# Fitting a nanobody to a CapD-like protein

At one edge of a largely hydrophobic, helical site, a target arginine sits close to an arginine of the binder, positive charge beside positive charge. The target is a bacterial polysaccharide biosynthesis protein with a CapD-like domain, and the binder is a 116-residue nanobody. All structures and binding effects here are computed, not measured.

Target sequence: MVGSRGSVVPFFQKLIDDGSDYLPITHEEMTRFWITLEQGVDVVLKGFYRMNGGELFVPKIPSVKISDVATSMAPNLVQKIIGIRPGEKLHEIMCPSDDSYHTYEFDDHFVITPSITFNRRSNSFDENASGEKGQLVEPGFEYNSKNNPNFLSVEQIKNFDSADVSRTDIKG

Starting nanobody: QVQLQESGGGLVQAGGSLRLSCVASGRTLSSYINVWFRQAPGKERKFVAAIRDKATLYAESVKGRFTISRDNAKNTVHLQMNSLKPEDTAVYYCHSFDLSSLKHYWGKGTQVTVSS

Computed backbone of the complex, before any changes:
């Protein structure tokens, strides 16, 4: 029932507003990648200025446990496990292990290169359009929401999109 | 697959108002971040405003004059532009980003021209 950030928060909020005495949780170990609006805009802008073209840009962003999201919104409500529906995944994968042979790691992102191309551009994908250098990940590497070193605490989730911010125009 | 179409551009006098709309066709994705960019002649594309759920973000140059909003029932994103200035003249592009698939979708743009 509960899936992504864009559906989880409104879903929990409606149950809370309707006076529910519990929040339904798909699974106690369920995790998701979690991104602020500002970080999402940064991903769009970084793709605009840093990509060479044809590759997939994967940001390094935090994860949450969905149970911690529920706690952040309603610390006094019981959480009931309702089970995984067919087709639901416990964790998100942004860099699949099968793509590890063409996945490059940078300081704040990964790049997954096209598997069939001859690198028709003069630049290799181990360097992005801004001149940053990446390294090929280890064989079998997977970037997923479960094993992410960066999890948000309940307190950090509470504060995550709490304020609108102004942003200065980016000059290119 | 998502397709975006902007409308509402045109010629307007300084101090006037325009309302841009961006209609998305195809599946509605719950994790979409919707963004407006603009590109003046001979310049690079610049961020204007973004929305996800109830959170909004604005470029400093437009804060207080522009308002981004989303009508989920109509799968439409709006940009209300008030107190327009000649420097707001640009092609305005609608953009949607789906974090779950890392897919980016762009509209073809709509021209806004603000005369002095």
């Amino acid at each position: 029932m509960v899936g992504s950030r864009g559906s989880v928060v409104p879903f929990f909020q409606k149950l809370i507003d309707d006076g529910s005495d519990y929040l339904p949780i798909t699974h106690e170990e369920m995790t998701r990648f979690w991104i602020t609006l500002e970080q999402g805009v940064d991903v769009v802008l970084k793709g605009f200025y840093r990509m060479n073209g044809g590759e997939l840009f994967v940001p390094k962003i935090p994860s949450v446990k969905i149970s911690d999201v529920a706690t952040s919104m309603a610390p006094n409500l019981v959480q009931k496990i309702i089970g995984i529906r067919p087709g639901e995944k416990l964790h998100e994968i942004m860099c699949p292990s099968d793509d590890s042979y063409h996945t490059y790691e940078f300081d704040d992102h990964f790049v997954i290169t096209p598997s069939i191309t001859f690198n028709r551009r003069s630049n290799s994908f181990d360097e992005n359009a801004s001149g940053e250098k990446g390294q090929l990940v280890e064989p079998g590497f997977e970037y997923n929401s479960k094993n992410n070193p960066n999890f948000l605490s309940v307190e950090q989730i509470k504060n995550f999109d709490s304020a609108d911010v102004s942003r200065t125009d980016i000059k290119g | 697959q998502v397709q975006l179409q902007e409308s509402g551009g045109g010629l307007v006098q300084a101090g006037g108002s325009l309302r841009l709309s961006c209609v998305a066709s195809g599946r509605t994705l719950s994790s979409y971040i919707n963004v407006w960019f603009r590109q003046a002649p001979g310049k690079e594309r610049k961020f204007v405003a973004a929305i996800r759920d109830k959170a909004t973000l604005y470029a400093e140059s437009v804060k207080g004059r522009f308002t981004i909003s989303r009508d989920n029932a109509k799968n439409t994103v709006h940009l209300q532009m008030n107190s327009l200035k000649p420097e707001d003249t640009a092609v305005y592009y609608c953009h949607s980003f789906d974090l779950s698939s890392l897919k980016h979708y762009w509209g073809k743009g709509t021209q806004v021209t603000v005369s002095s």

Numbering runs sequentially along each chain, with no antibody scheme. Each mutant is compared with the parent, meaning the best design so far. At the start, the binder's CDR2 loop lies around target L37, while CDR3 covers target V43 and V44 and reaches I35 and I61.

## The CDR2 flank and the CDR3 contacts

Problem: Could A59L boost the binder's predicted hold on the target?

Solution: No, binding likely stays level. Alanine only grazes target R167 and D169, while leucine rests against T168 in the same loop. The new contact brings no clear benefit, and the parent stays.

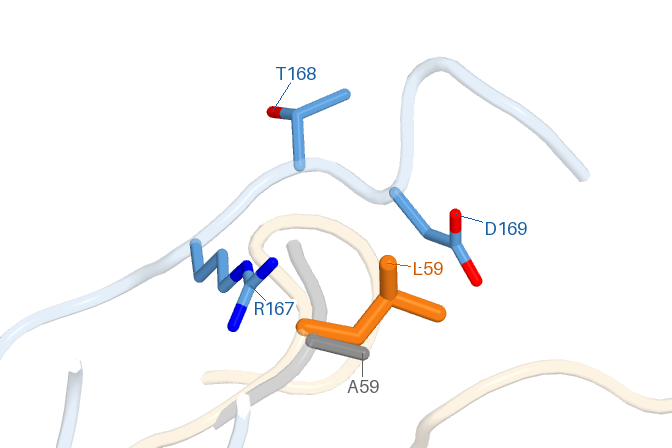
A59L beside target R167, T168 and D169, with the old side chain gray, the new one orange and target residues blue. These views use one predicted model apiece and draw its polar contacts as dashes; the text counts only contacts that most of the models share.

Problem: Is the F97Y mutant predicted to strengthen or weaken binding?

Solution: It is predicted to weaken it. Either ring lies against target V43 and V44, and binder A55 even gains contact with target D161. Tyrosine's polar hydroxyl may be costly to bury in these greasy surroundings.

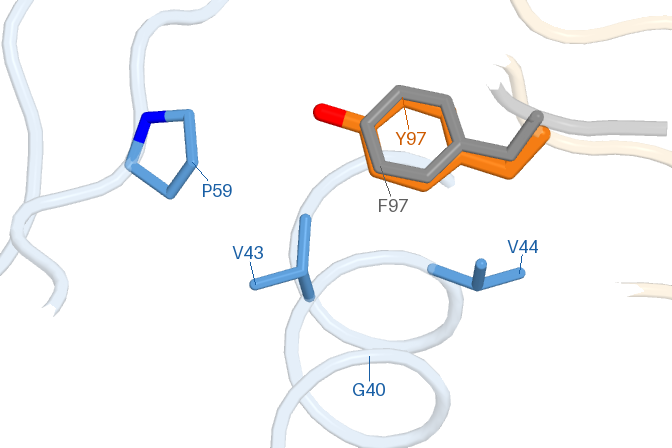
F97Y with target G40, V43, V44 and P59.

Problem: True or false: with Y58N, the modelled binder no longer binds as well as the parent.

Solution: False; it is predicted to bind about as well. A backbone hydrogen bond to target R167 disappears, as does binder L57's contact with target V41, so neither seems essential.

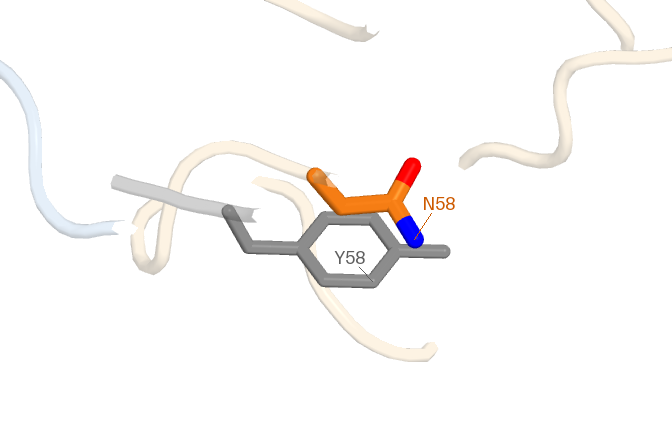
Y58N, with no target residue near enough to draw.

Problem: Could L99Q cost the binder some of its predicted grip?

Solution: Yes, the modelled grip loosens. This CDR3 leucine nestles against target I35 and I61, whereas glutamine finds no steady partner. The binder shifts and sheds other contacts, suggesting that a polar amide is a poor match for those isoleucines.

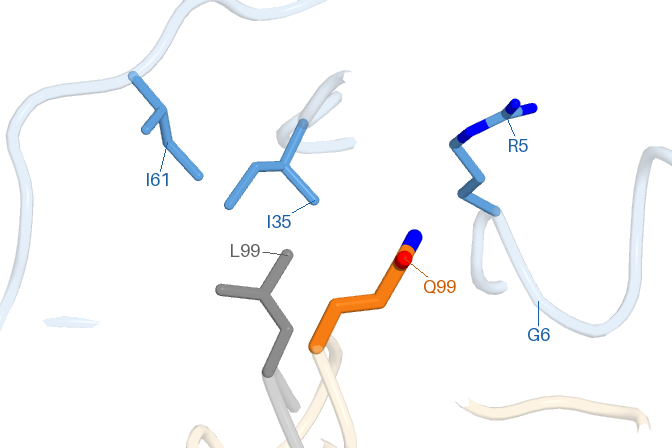
L99Q with target R5, G6, I35 and I61.

Problem: Does L57W reduce the binder's computed affinity?

Solution: Yes, computed affinity falls sharply. Leucine fits among target L37, E38, V41, V165 and R167. With tryptophan, the binder cannot be placed reliably, perhaps because the double ring is too large for that space.

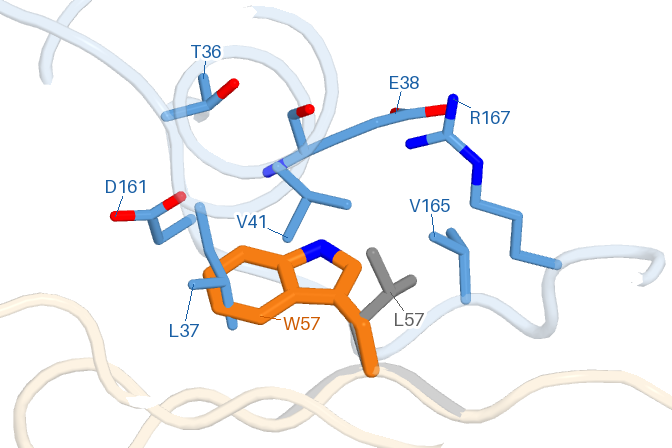
L57W laid onto the parent's pose, near target L37, E38, V41 and R167.

## Position 104 and the edges of CDR2

Problem: Could you tell me whether H104F improves predicted affinity?

Solution: Yes, predicted affinity improves. Histidine touches only target V44, while phenylalanine also reaches V43, G47 and M51. Binder W106 gains contact with target V44, though some contacts elsewhere lapse. A larger, nonpolar ring plausibly suits this hydrophobic patch better. H104F is carried forward in the new parent.

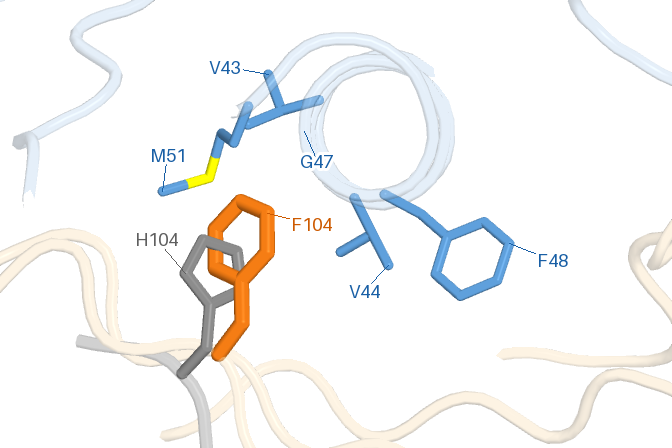
H104F with target V43, V44, G47, F48 and M51.

Problem: Could Y58H boost predicted binding?

Solution: No, binding is expected to stay level. In this parent, tyrosine merely brushes target S166, and histidine makes no lasting contact. There seems to be little here to lose.

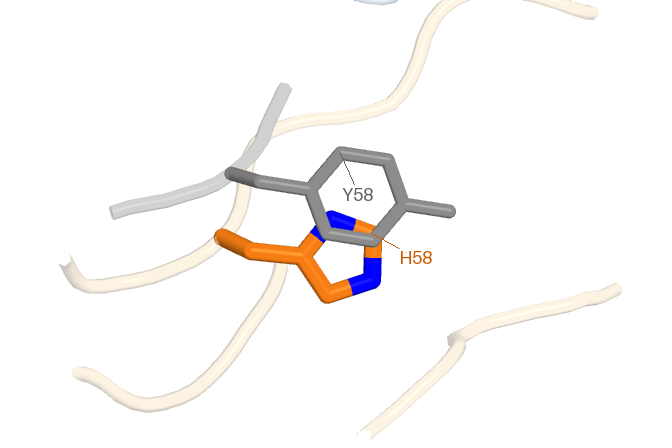
Y58H, with no target residue within drawing range.

Problem: Is F104G predicted to strengthen or weaken binding?

Solution: It is predicted to weaken it. Glycine gives up the ring's contacts with target V43, V44, G47 and M51, and binder W106 loses target V44. This supports the idea that covering the patch matters.

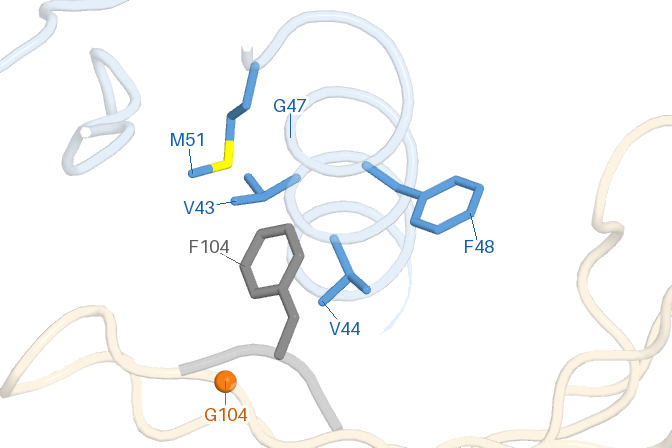
F104G with target V43, V44, G47, F48 and M51.

Problem: True or false: with D53P, predicted binding falls below the parent's.

Solution: False; predicted binding holds. Aspartate only skims target P10, and proline has no steady contact. The loop apparently tolerates both losing the charge and gaining a rigid residue here.

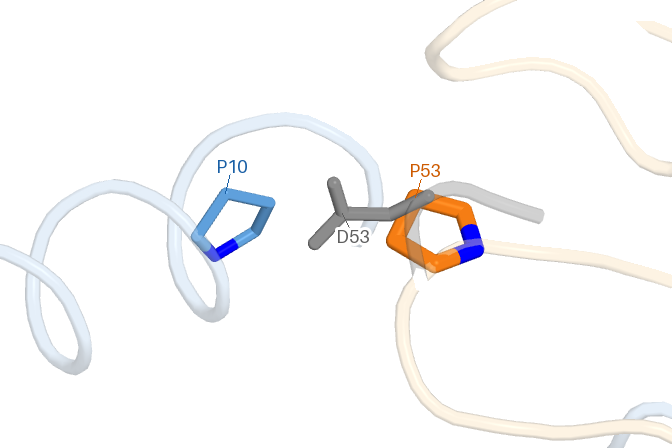
D53P beside target P10.

Problem: Could A59I loosen the binder's modelled grip?

Solution: No, the modelled grip stays as before. Alanine has no stable partner in this parent, and isoleucine just reaches target R167. As with leucine, extra hydrophobic bulk here earns nothing evident.

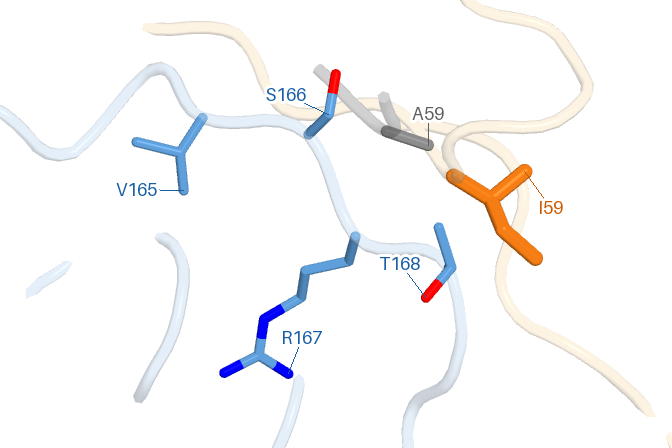
A59I with target V165, S166, R167 and T168.

## The helix face at target L37 and V41

Problem: Does A50P reduce predicted affinity?

Solution: Yes, the predicted loss is large. Alanine sits against target L37. Proline keeps that contact and adds target V41, but binder L57 loses target L37. Proline also lacks a backbone NH and restricts backbone shape, which may disturb the start of CDR2.

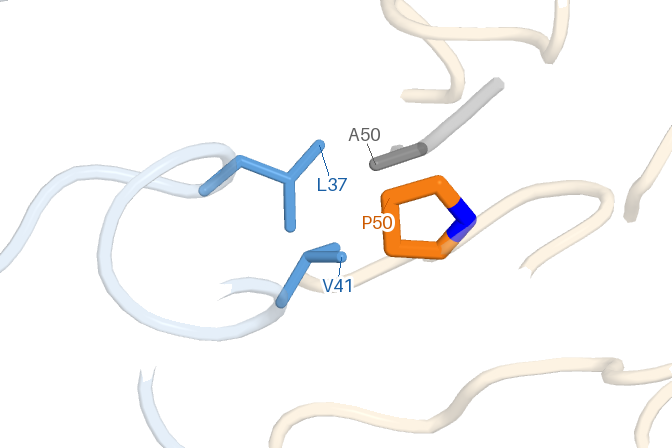
A50P with target L37 and V41.

Problem: Would you tell me whether A50W improves computed affinity?

Solution: No, computed affinity drops steeply. The mutant has no dependable bound arrangement, so its contacts cannot be read. Tryptophan probably cannot fit where alanine's methyl group meets target L37.

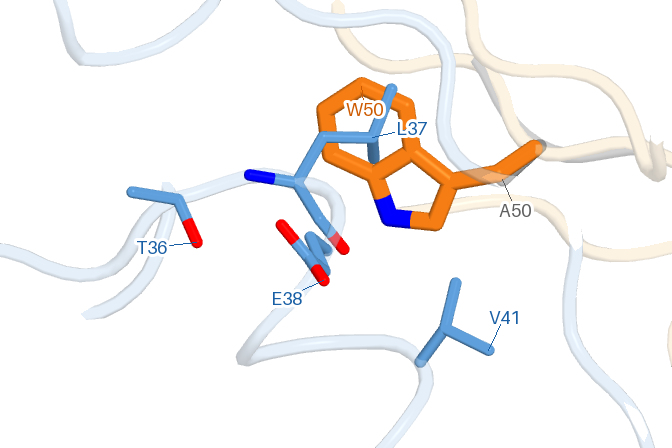
A50W laid onto the parent's pose, near target T36, L37, E38 and V41.

Problem: Could V35I boost the binder's predicted hold?

Solution: No, it likely stays level. This CDR1 valine touches target V41, and isoleucine extends to V44 as well. The extra carbon seems to fit without paying off, so the parent keeps valine.

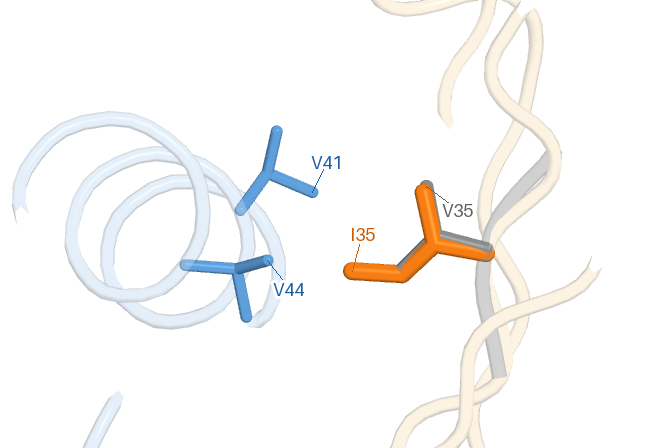
V35I with target V41 and V44.

Problem: Is the A50V mutant predicted to strengthen or weaken binding?

Solution: It is predicted to weaken it. Valine keeps target L37 and adds V41, but binder I33 loses its contact with target L37. Even a small branched side chain may crowd its neighbors here.

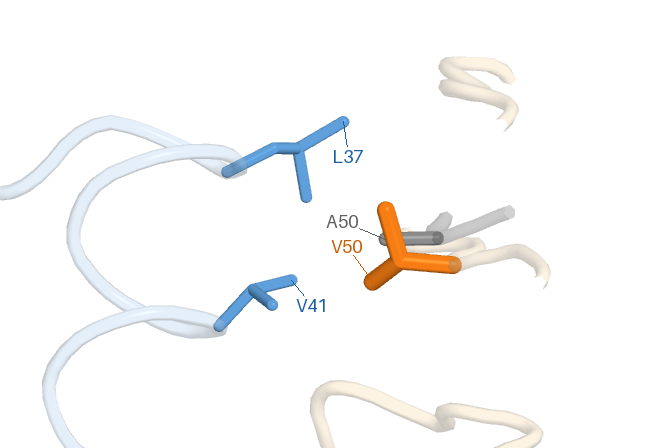
A50V with target L37 and V41.

Problem: True or false: with A50I, the modelled binder no longer binds as well as the parent.

Solution: True; it is predicted to bind far less well. Isoleucine meets target V41 instead of L37. Every replacement tried at this position is larger than alanine and fares worse, which points to a tight space.

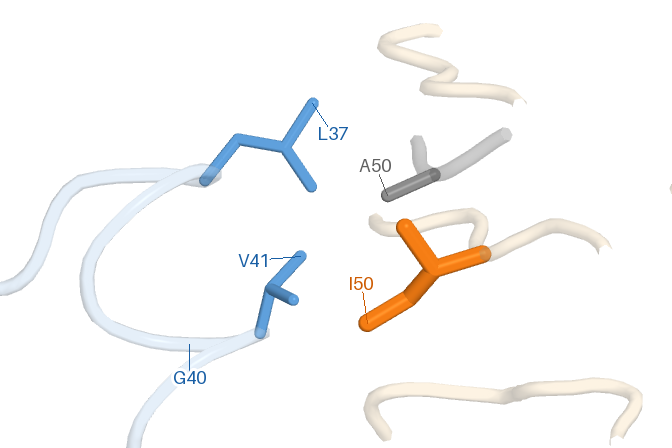
A50I with target L37, G40 and V41.

## The CDR2 rim and position 97

Problem: Could Y58E cost the binder some predicted grip?

Solution: No, the predicted grip is much the same. Glutamate trades a faint touch on target S166 for one on T168. With asparagine and histidine also neutral, this side chain appears to matter little.

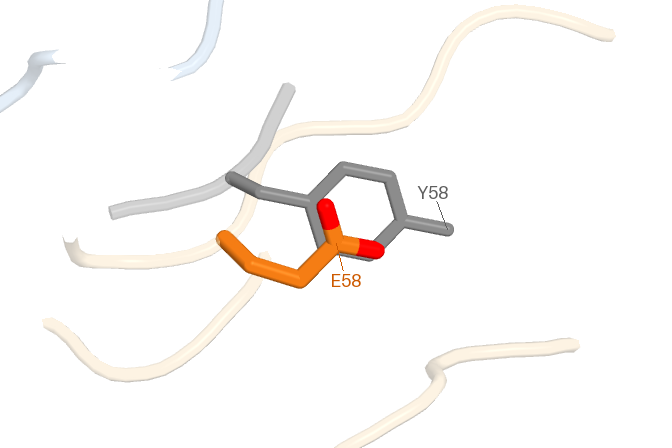
Y58E, with no target residue close enough to show.

Problem: Does A55Q reduce the binder's computed affinity?

Solution: No, it raises computed affinity. Alanine grazes target L37, and the longer, polar glutamine also brushes R5 and D161. Binder I33 and R52 regain target G40 and R5, respectively, while binder L102 loses target V58. CDR2 may settle better, but such light contacts do not fully explain the gain. A55Q joins H104F in the parent.

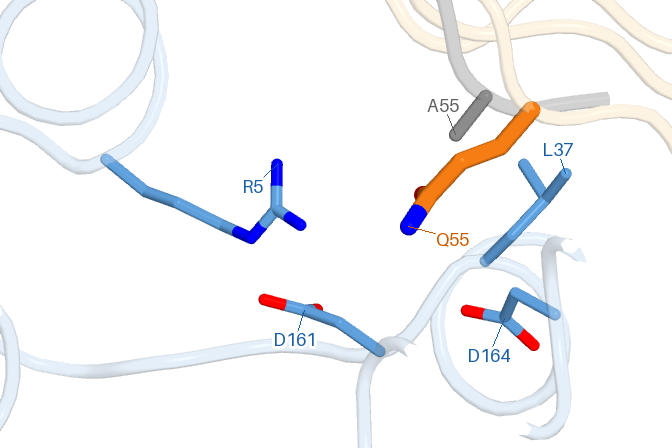
A55Q with target R5, L37, D161 and D164.

Problem: Can you tell me whether F97W improves predicted affinity?

Solution: No, predicted affinity is steady. Tryptophan keeps target V43 and V44 and adds I35, G40 and P59. However, binder L99 loses target I35 and I61, and binder R52 loses target R5, so gains and losses may cancel. Since a bigger ring is tolerated, tyrosine's trouble more likely lies in its hydroxyl than its size. The parent keeps F97.

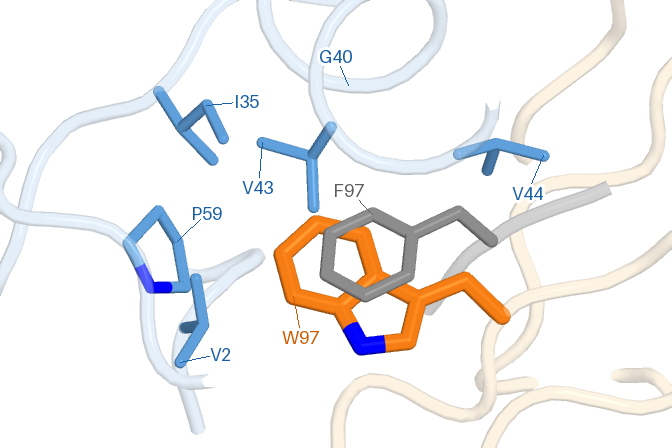
F97W with target I35, G40, V43, V44 and P59.

## The whole interface

The best design carries H104F and A55Q. It is predicted to bind far better than the start, with moderate confidence in the modelled interface.

Final nanobody: QVQLQESGGGLVQAGGSLRLSCVASGRTLSSYINVWFRQAPGKERKFVAAIRDKQTLYAESVKGRFTISRDNAKNTVHLQMNSLKPEDTAVYYCHSFDLSSLKFYWGKGTQVTVSS

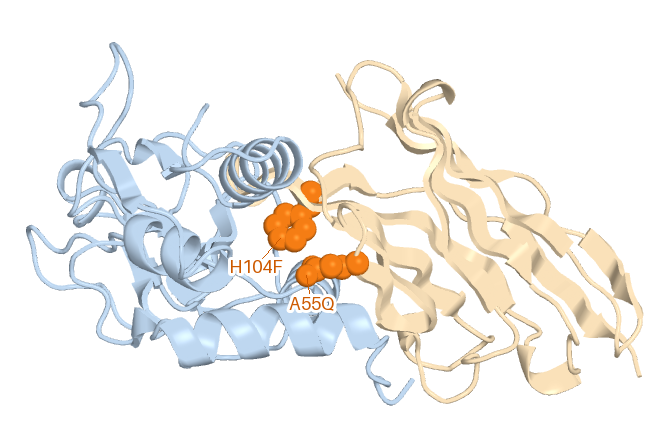
The final complex, with the target pale blue, the binder pale orange and the changed side chains, Q55 and F104, as orange spheres.

The predictions favor a binder that covers the target's helical face with well-fitted nonpolar side chains. In CDR3, that means phenylalanine at 104 over target V43, V44, G47 and M51, phenylalanine or tryptophan at 97, and leucine at 99 for target I35 and I61. Around target L37, they favor a small alanine at binder position 50, leucine at 57 and, for less certain reasons, glutamine at 55.

Binder positions 35, 53, 58 and 59 accept the changes tried without clear gain. The predictions argue against proline or added bulk at 50, tryptophan at 57, tyrosine at 97, glutamine at 99 and stripping the ring from 104.